# Substitutions in a minibinder against a Pseudonocardiaceae 3D domain-containing protein

The target is a 3D domain-containing protein from Pseudonocardiaceae.

Target sequence: MPNAVGTITFYAAEDNDPPGSREIAFPEVLHGRAGGTGTFADPLTFAAADGVFAPGTRIYVPDVKRYFILEDTCATCSGSHIDLWVGPATDSAVLDCEDALTHDDARPYEVAPPPTLPVTPGDLYRSGTCFKP

Starting binder sequence: ESLRALLLREMPGSEERVEELMDKAEAKAEKDPEFRAEMERYKGVFLAIADSDLSPERKRFKFFKGSRDLRRMVRRFLRR

Predicted starting complex, target first:
């Protein structure tokens, strides 16, 4: 059951500097670079403000039916704001997907979730297709 | 120091992207007080990183992550 509420934003390799970079703040945690499939065993990368989550903290985000793991930093996030890895795409349509997935209001998510929650695996954006909840 | 100058100083190698971003941001800021306020908030974040005790490598990394966030914020305001 969700136990946290916060702003949820999204980022892709296109957003990074240089574009296409998958570099993350805590490469020792799991993937070495931004990645994952969104399953419990292979959660997607997420970013948050330094010190809010221990590196390696797992979450489940019902909005996108995927697990995430804290492997990156968000320099401008505060509190419970989480920034979710969308995938390695660098075409401009990925930015449209990020915006379409983003709600204006705070959204529920679950910290330290059970492994039994429903999963739609894979990147949130791939090959021109944005995940539709 | 202007946000443009700060970003150019702290992010060598990214000058073209910084100039492009700041051109768009400054044009928007002329017309939109809410956006101007948000730009000031982001500038404060970058100044705090620059003034911190973090290593030069850690500061550079956080500037890159912060510029990612800034580009997204500017994009979202421009699309309103």
């Amino acid at each position: 059951m969700p136990n946290a509420v916060g702003t949820i934003t999204f980022y892709a390799a296109e957003d990074n500097d240089p574009p296409g970079s998958r570099e993350i703040a805590f490469p020792e945690v799991l993937h070495g670079r931004a990645g994952g499939t969104g399953t419990f065993a292979d959660p997607l990368t997420f970013a948050a403000a330094d010190g809010v989550f221990a590196p390696g903290t797992r979450i489940y985000v019902p909005d996108v039916k995927r697990y995430f793991i804290l492997e990156d930093t968000c320099a401008t996030c505060s509190g419970s704001h989480i920034d979710l890895w969308v995938g390695p795409a660098t075409d401009s349509a990925v930015l449209d997907c990020e915006d379409a997935l983003t709600h204006d209001d705070a959204r529920p998510y679950e910290v330290a979730p059970p492994p039994t929650l429903p999963v739609t695996p894979g990147d949130l954006y791939r090959s021109g297709t944005c995940f539709k909840p | 120091e202007s946000l443009r100058a700060l970003l150019l100083r702290e992010m060598p190698g990214s000058e073209e992207r910084v100039e492009e971003l700041m051109d768009k941001a400054e044009a928007k800021a002329e017309k939109d007080p809410e956006f101007r306020a948000e730009m000031e908030r982001y500038k404060g974040v970058f100044l705090a990183i620059a003034d911190s005790d973090l290593s030069p490598e850690r500061k550079r990394f956080k500037f890159f992550k912060g510029s990612r966030d800034l580009r997204r914020m500017v994009r979202r305001f421009l699309r309103r």

All structures here are predictions, and each verdict on binding is computed from them rather than measured.

## 1. R72→W

R72→W, in the binder's fourth helix, ranks lower than the starting design, which remains the baseline. The arginine forms a salt bridge with target D83 and a hydrogen bond to the backbone of target F10. Tryptophan only rests against target T9, apparently a poor exchange for those polar contacts.

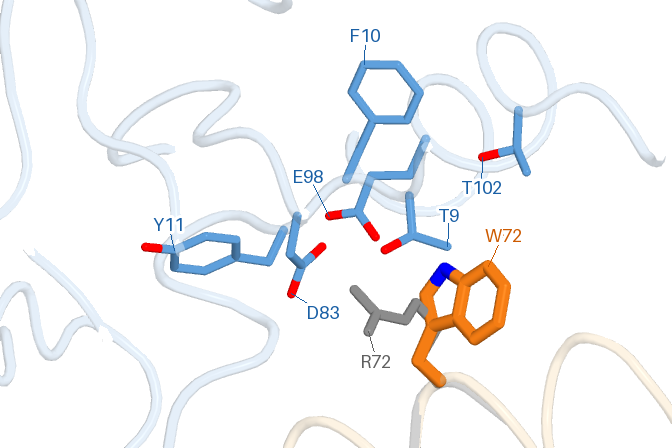
Binder R72→W, with the old side chain gray, the new one orange, and target residues including T9, F10 and D83 blue. Only one of the repeated predictions is pictured each time, with dashes for its possible hydrogen bonds; only those that persist from model to model count as bonds in the text.

## 2. R68→F and R76→Y

With R68→F and R76→Y together in helix 4, predicted binding is far weaker. In the baseline, R68 lies against target Y11 and D15 and pairs with target D72 and D83, while R76 pairs with target D99. Neither new ring can be placed reliably. Losing positive charge over an acidic surface is a likely cause, though the two effects cannot be separated.

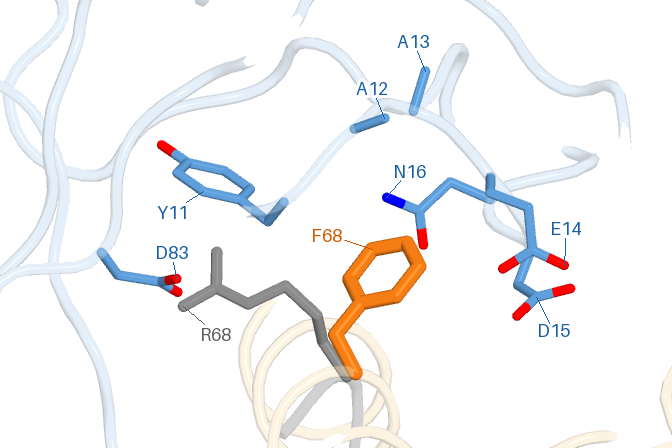
Binder R68→F, shown with target Y11, D15, N16 and D83.

## 3. S67→Y

The helix 4 substitution S67→Y leaves the ranking about the same, so serine stays. Its hydrogen bond to target D17 gives way to packing by the tyrosine ring. Target D17 also gains a hydrogen bond from binder S14 and loses its salt bridge with binder R71, changes that may roughly cancel.

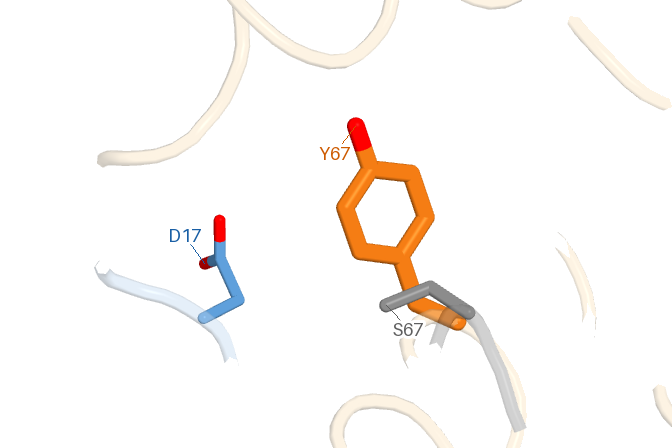
Binder S67→Y beside target D17.

## 4. R75→P

Predicted binding is weaker with R75→P, late in helix 4. Arginine here bridges to target D15, E98 and D99 and leans on target L95, whereas proline makes no lasting contact. Proline may also strain the helix, but the lost charge pairing could be explanation enough.

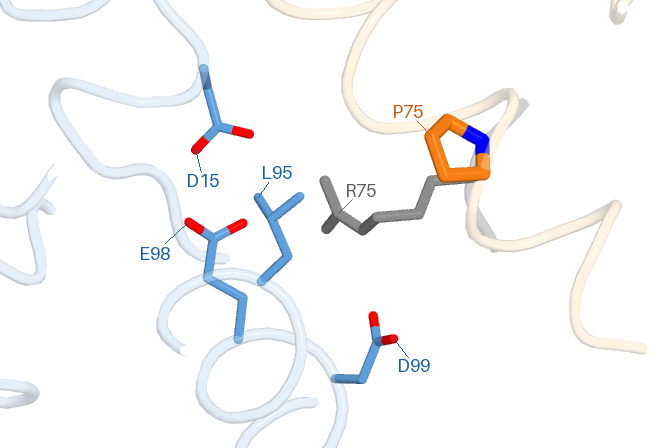
Binder R75→P with target D15, L95, E98 and D99.

## 5. K62→L and R68→E

This mutant combines K62→L and R68→E in helix 4 and ranks far lower. Leucine gives up the salt bridge to target D50 and only grazes target T73 and A75. Glutamate loses the arginine's links to target D72 and D83 and lies along target D15, N16 and D17. Charge reversal among so many acids is the natural suspect, although this pair does not isolate it.

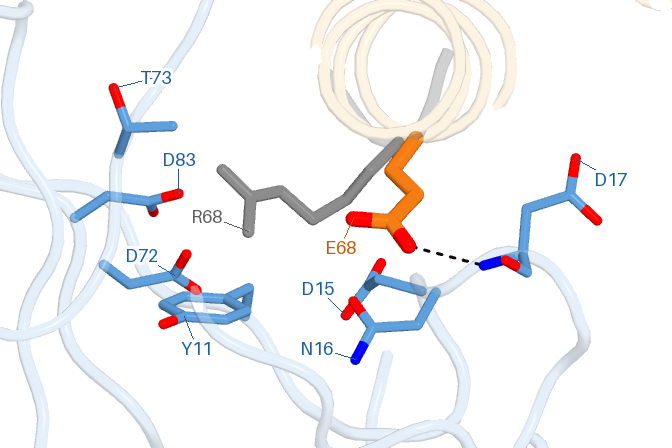
Binder R68→E among target D15, N16, D17, D72 and D83.

## 6. R75→Y

R75→Y ranks lower than the baseline, still the starting design. Tyrosine finds no stable partner in place of the salt bridges to target D15, E98 and D99, and nearby binder R71 lets go of target D15 and D17. Since tyrosine fits a helix far better than proline does, the missing arginine looks like the shared problem.

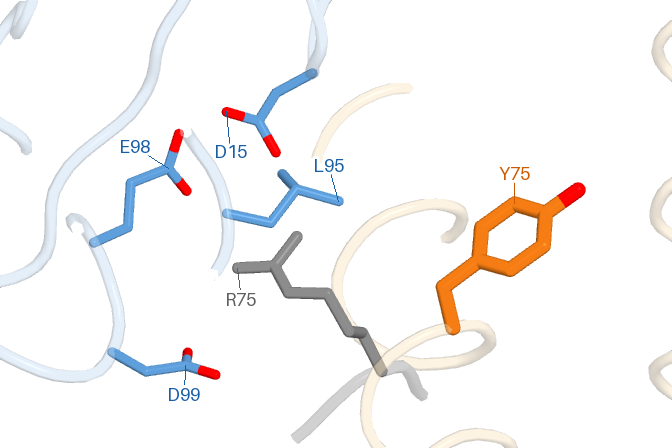
Binder R75→Y with target D15, L95, E98 and D99.

## 7. D69→Q

Predicted binding is essentially unchanged by D69→Q in helix 4, and the substitution is not kept. Like aspartate, glutamine hydrogen-bonds to the side chain and backbone of target T76. It adds packing on target C74 and removes a negative charge close to target D83. Both look helpful, so the contacts do not explain the lack of gain.

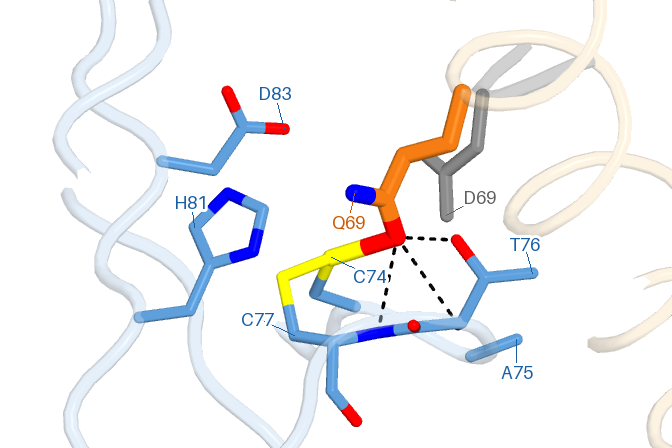
Binder D69→Q near target C74, T76 and D83.

## 8. S14→F

S14→F, in a binder loop, ranks about level with the baseline and is set aside. Serine scarcely reaches target D17, while phenylalanine packs against target D17 and P18. Binder R17, however, loses its hydrogen bond to the backbone of target N16, which may offset the added surface.

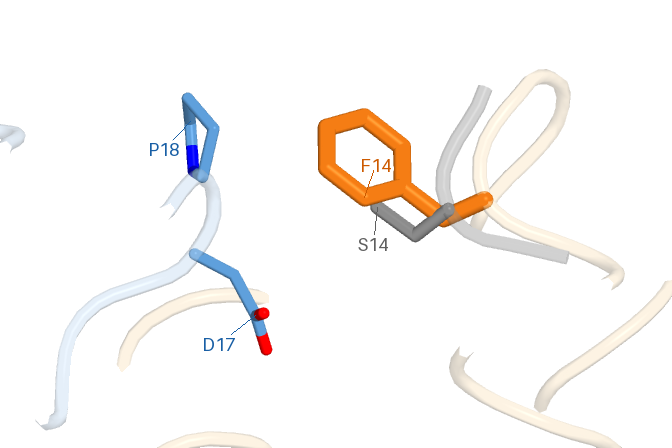
Binder S14→F beside target D17 and P18.

## 9. F64→K

F64→K in helix 4 makes predicted binding stronger, and this mutant becomes the baseline. Both side chains pack against target D17, but lysine plausibly suits that acidic neighbourhood better than a hydrophobic ring. Around target D17, binder S14 gains a hydrogen bond, binder S67 loses one and binder R71 loses its salt bridge, so the benefit may lie in overall electrostatics.

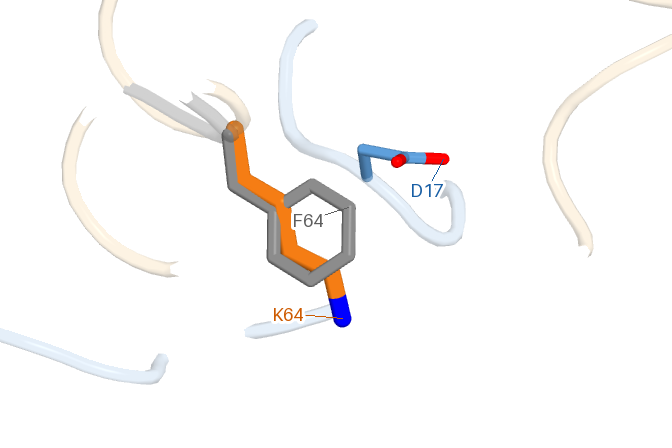
Binder F64→K next to target D17.

## 10. Y42→V and D69→E

Pairing Y42→V in helix 3 with D69→E in helix 4 gives a mutant that ranks higher, and both join K64 in the baseline. Valine largely withdraws from target T76, where tyrosine was packed. Glutamate preserves the aspartate's hydrogen bonds to target A75 and T76, and its longer chain lies against target C74 and A75, though its charge remains near target D83. Binder R68 also trades its salt bridge with target D83 for a hydrogen bond to target N16. This comparison alone cannot apportion the gain.

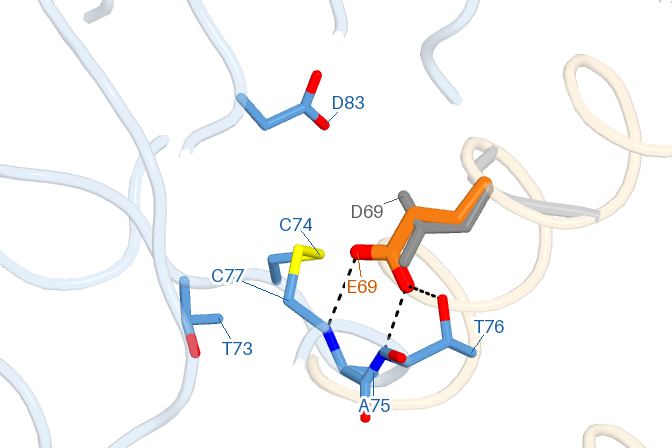
Binder D69→E with target C74, A75, T76 and D83.

## 11. K65→R

With K65→R in helix 4, predicted binding is stronger, and the substitution is carried forward. Arginine retains the lysine's salt bridge to target D72, its hydrogen bond to the backbone of target E23 and its contact with target T73. It now packs against target D72 too, and binder R71 regains its salt bridge to target D17. The broad guanidinium group probably fills this site better while supplying the same charge.

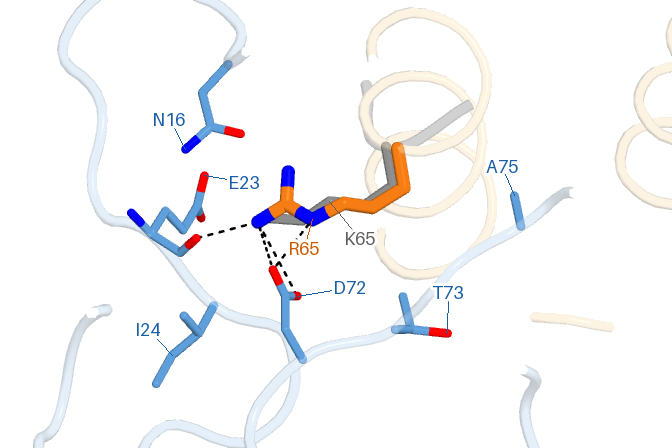
Binder K65→R with target E23, D72 and T73.

## 12. R75→Y

Made on the updated baseline, R75→Y ranks lower. This time tyrosine does settle against target L95 and D96, with a hydrogen bond to the latter. These neutral contacts seem unable to replace the salt bridges to target D15, E98 and D99. Binder R17 and R71 also lose their charge pairing with target D17.

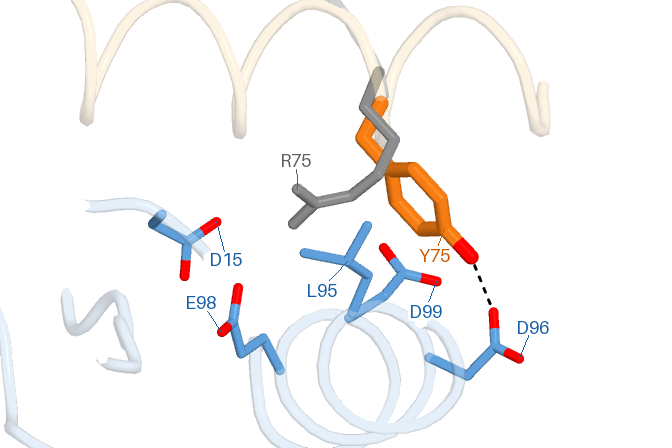
Binder R75→Y with target D15, L95, D96, E98 and D99.

## 13. R75→I

R75→I weakens predicted binding, so arginine stays. Isoleucine preserves the packing on target L95 but offers nothing to the surrounding carboxylates. Taken with proline and tyrosine, this suggests that the position depends on a long, positively charged side chain.

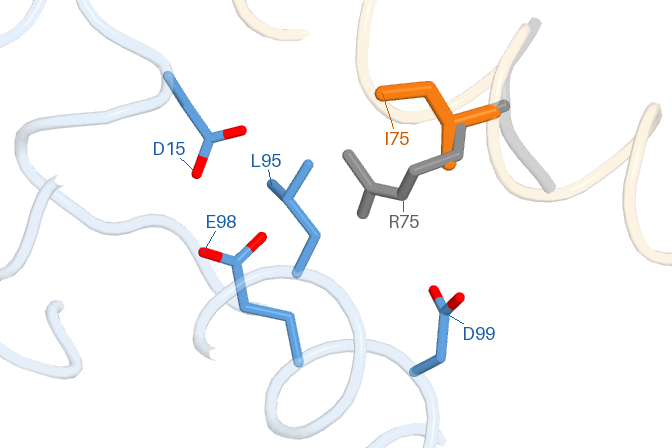
Binder R75→I with target D15, L95, E98 and D99.

## 14. E69→D

The reversion E69→D ranks lower, and glutamate is retained. Aspartate still hydrogen-bonds to target A75 and T76 but no longer packs against target C74 and A75, and binder R72 loses its hydrogen bond to target T9. With charge unchanged, the extra methylene seems to matter. This supports a contribution from E69 in mutant 10, while the effect of binder V42 remains unknown.

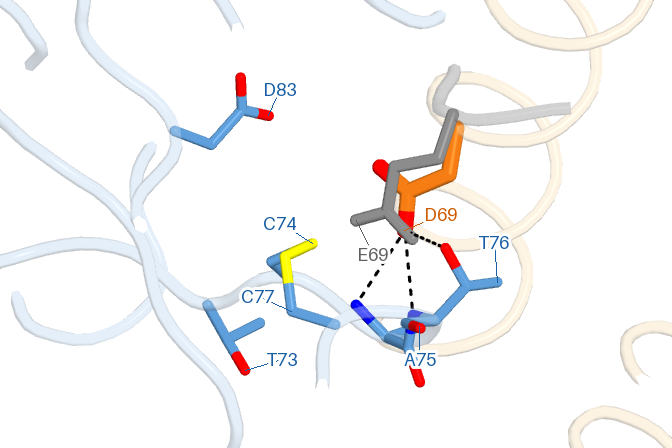
Binder E69→D near target C74, A75, T76 and D83.

## 15. R58→Y

R58→Y, early in helix 4, makes no clear difference to predicted binding and is not adopted. Tyrosine replaces the salt bridge to target D50 with a hydrogen bond and packing on the same residue. Binder K62 also pairs with that aspartate, which may make the arginine's charge dispensable.

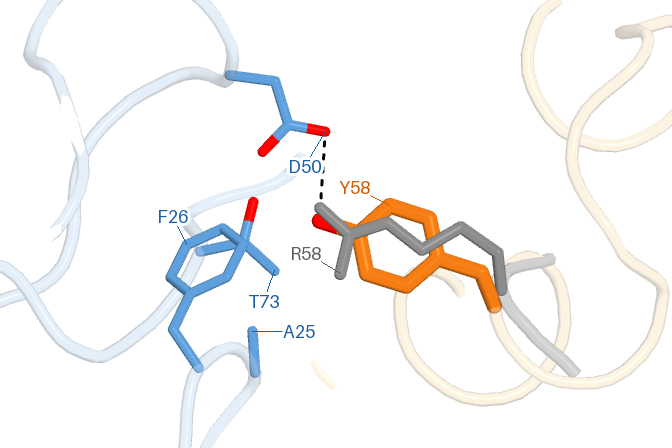
Binder R58→Y with target A25, F26, D50 and T73.

## 16. R72→V

The R72→V mutant ranks about the same, leaving the baseline as it is. Valine touches target D15 and gives up the hydrogen bonds to target T9 and F10 and the salt bridge to target D83. The contacts do not explain why this costs so little. Tryptophan's lower rank in mutant 1 may therefore reflect bulk more than lost polar contacts, although the baselines differ.

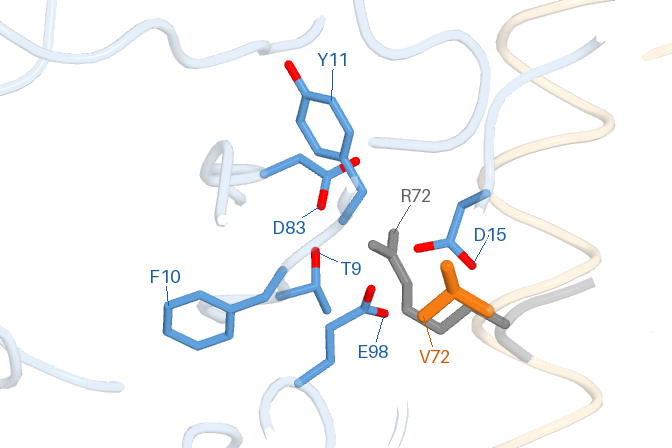
Binder R72→V with target T9, F10, D15 and D83.

## 17. E69→K

Predicted binding is far weaker with E69→K. Lysine turns the like-charge pairing with target D83 into a salt bridge, but abandons the hydrogen bonds to target A75 and T76. Salt bridges from binder R58, K64 and R76 disappear as well. Aspartate, glutamine and glutamate all hold target T76, so anchoring that loop appears more valuable than matching the nearby charge.

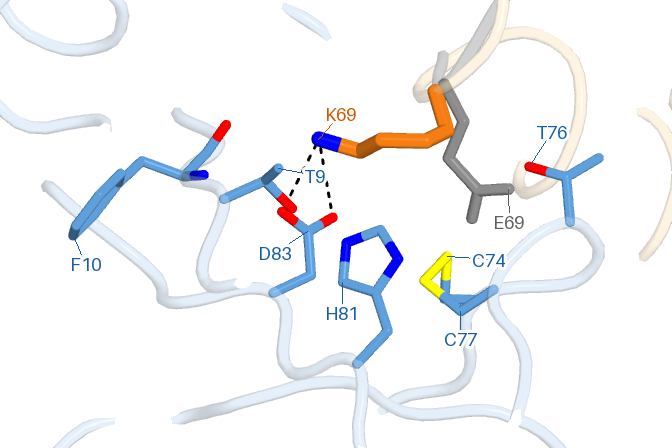
Binder E69→K near target C74, T76 and D83.

## 18. K62→A

K62→A in helix 4 ranks roughly level with the baseline and is not carried forward. Alanine only brushes target A75, and target D50 loses its salt bridges to both binder K62 and R58. That aspartate therefore seems to contribute little, which also points to R68→E as the likelier culprit in mutant 5.

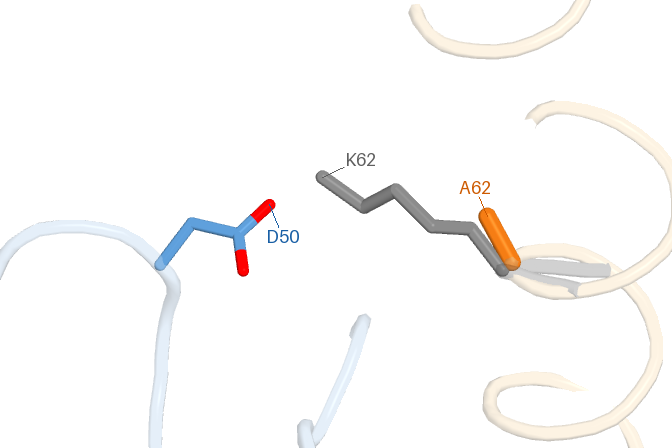
Binder K62→A beside target D50.

## The final design and what the target wants

The best design is mutant 11, which carries Y42→V, F64→K, K65→R and D69→E. It ranks far higher than the start, and its interface is predicted with confidence.

Final binder sequence: ESLRALLLREMPGSEERVEELMDKAEAKAEKDPEFRAEMERVKGVFLAIADSDLSPERKRFKFKRGSRELRRMVRRFLRR

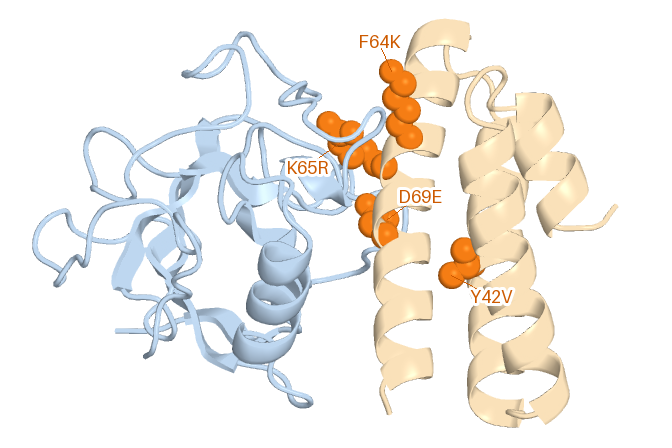
The whole final complex, with the target pale blue, the binder pale orange and the side chains that differ from the start as orange spheres.

The predictions favor a binder that lays a positively charged helix 4 along the target's acidic surface. The clearest case is binder R75, which reaches target D15, E98 and D99 and outranks every replacement tried. Binder R68, against target Y11 and D72, also looks important, though it is changed only in double mutants. Arginine is preferred to lysine at binder position 65, and lysine to phenylalanine at 64, where it ends up pairing with target E23. Binder F61, R71 and R79 also sit in the modelled interface but are untested.

Binder position 69 is the exception to the charge pattern. There the predictions favor glutamate, which hydrogen-bonds to the target loop at A75 and T76 and is long enough to pack along it. Binder positions 14, 58, 62 and 67 accept the single substitutions tried without gain, and 72 accepts valine.

On the same computed evidence, a binder should avoid neutral residues at 75, tryptophan at 72, probably any loss of positive charge at 68, and lysine at 69, where a new salt bridge comes at the expense of the hold on the target loop.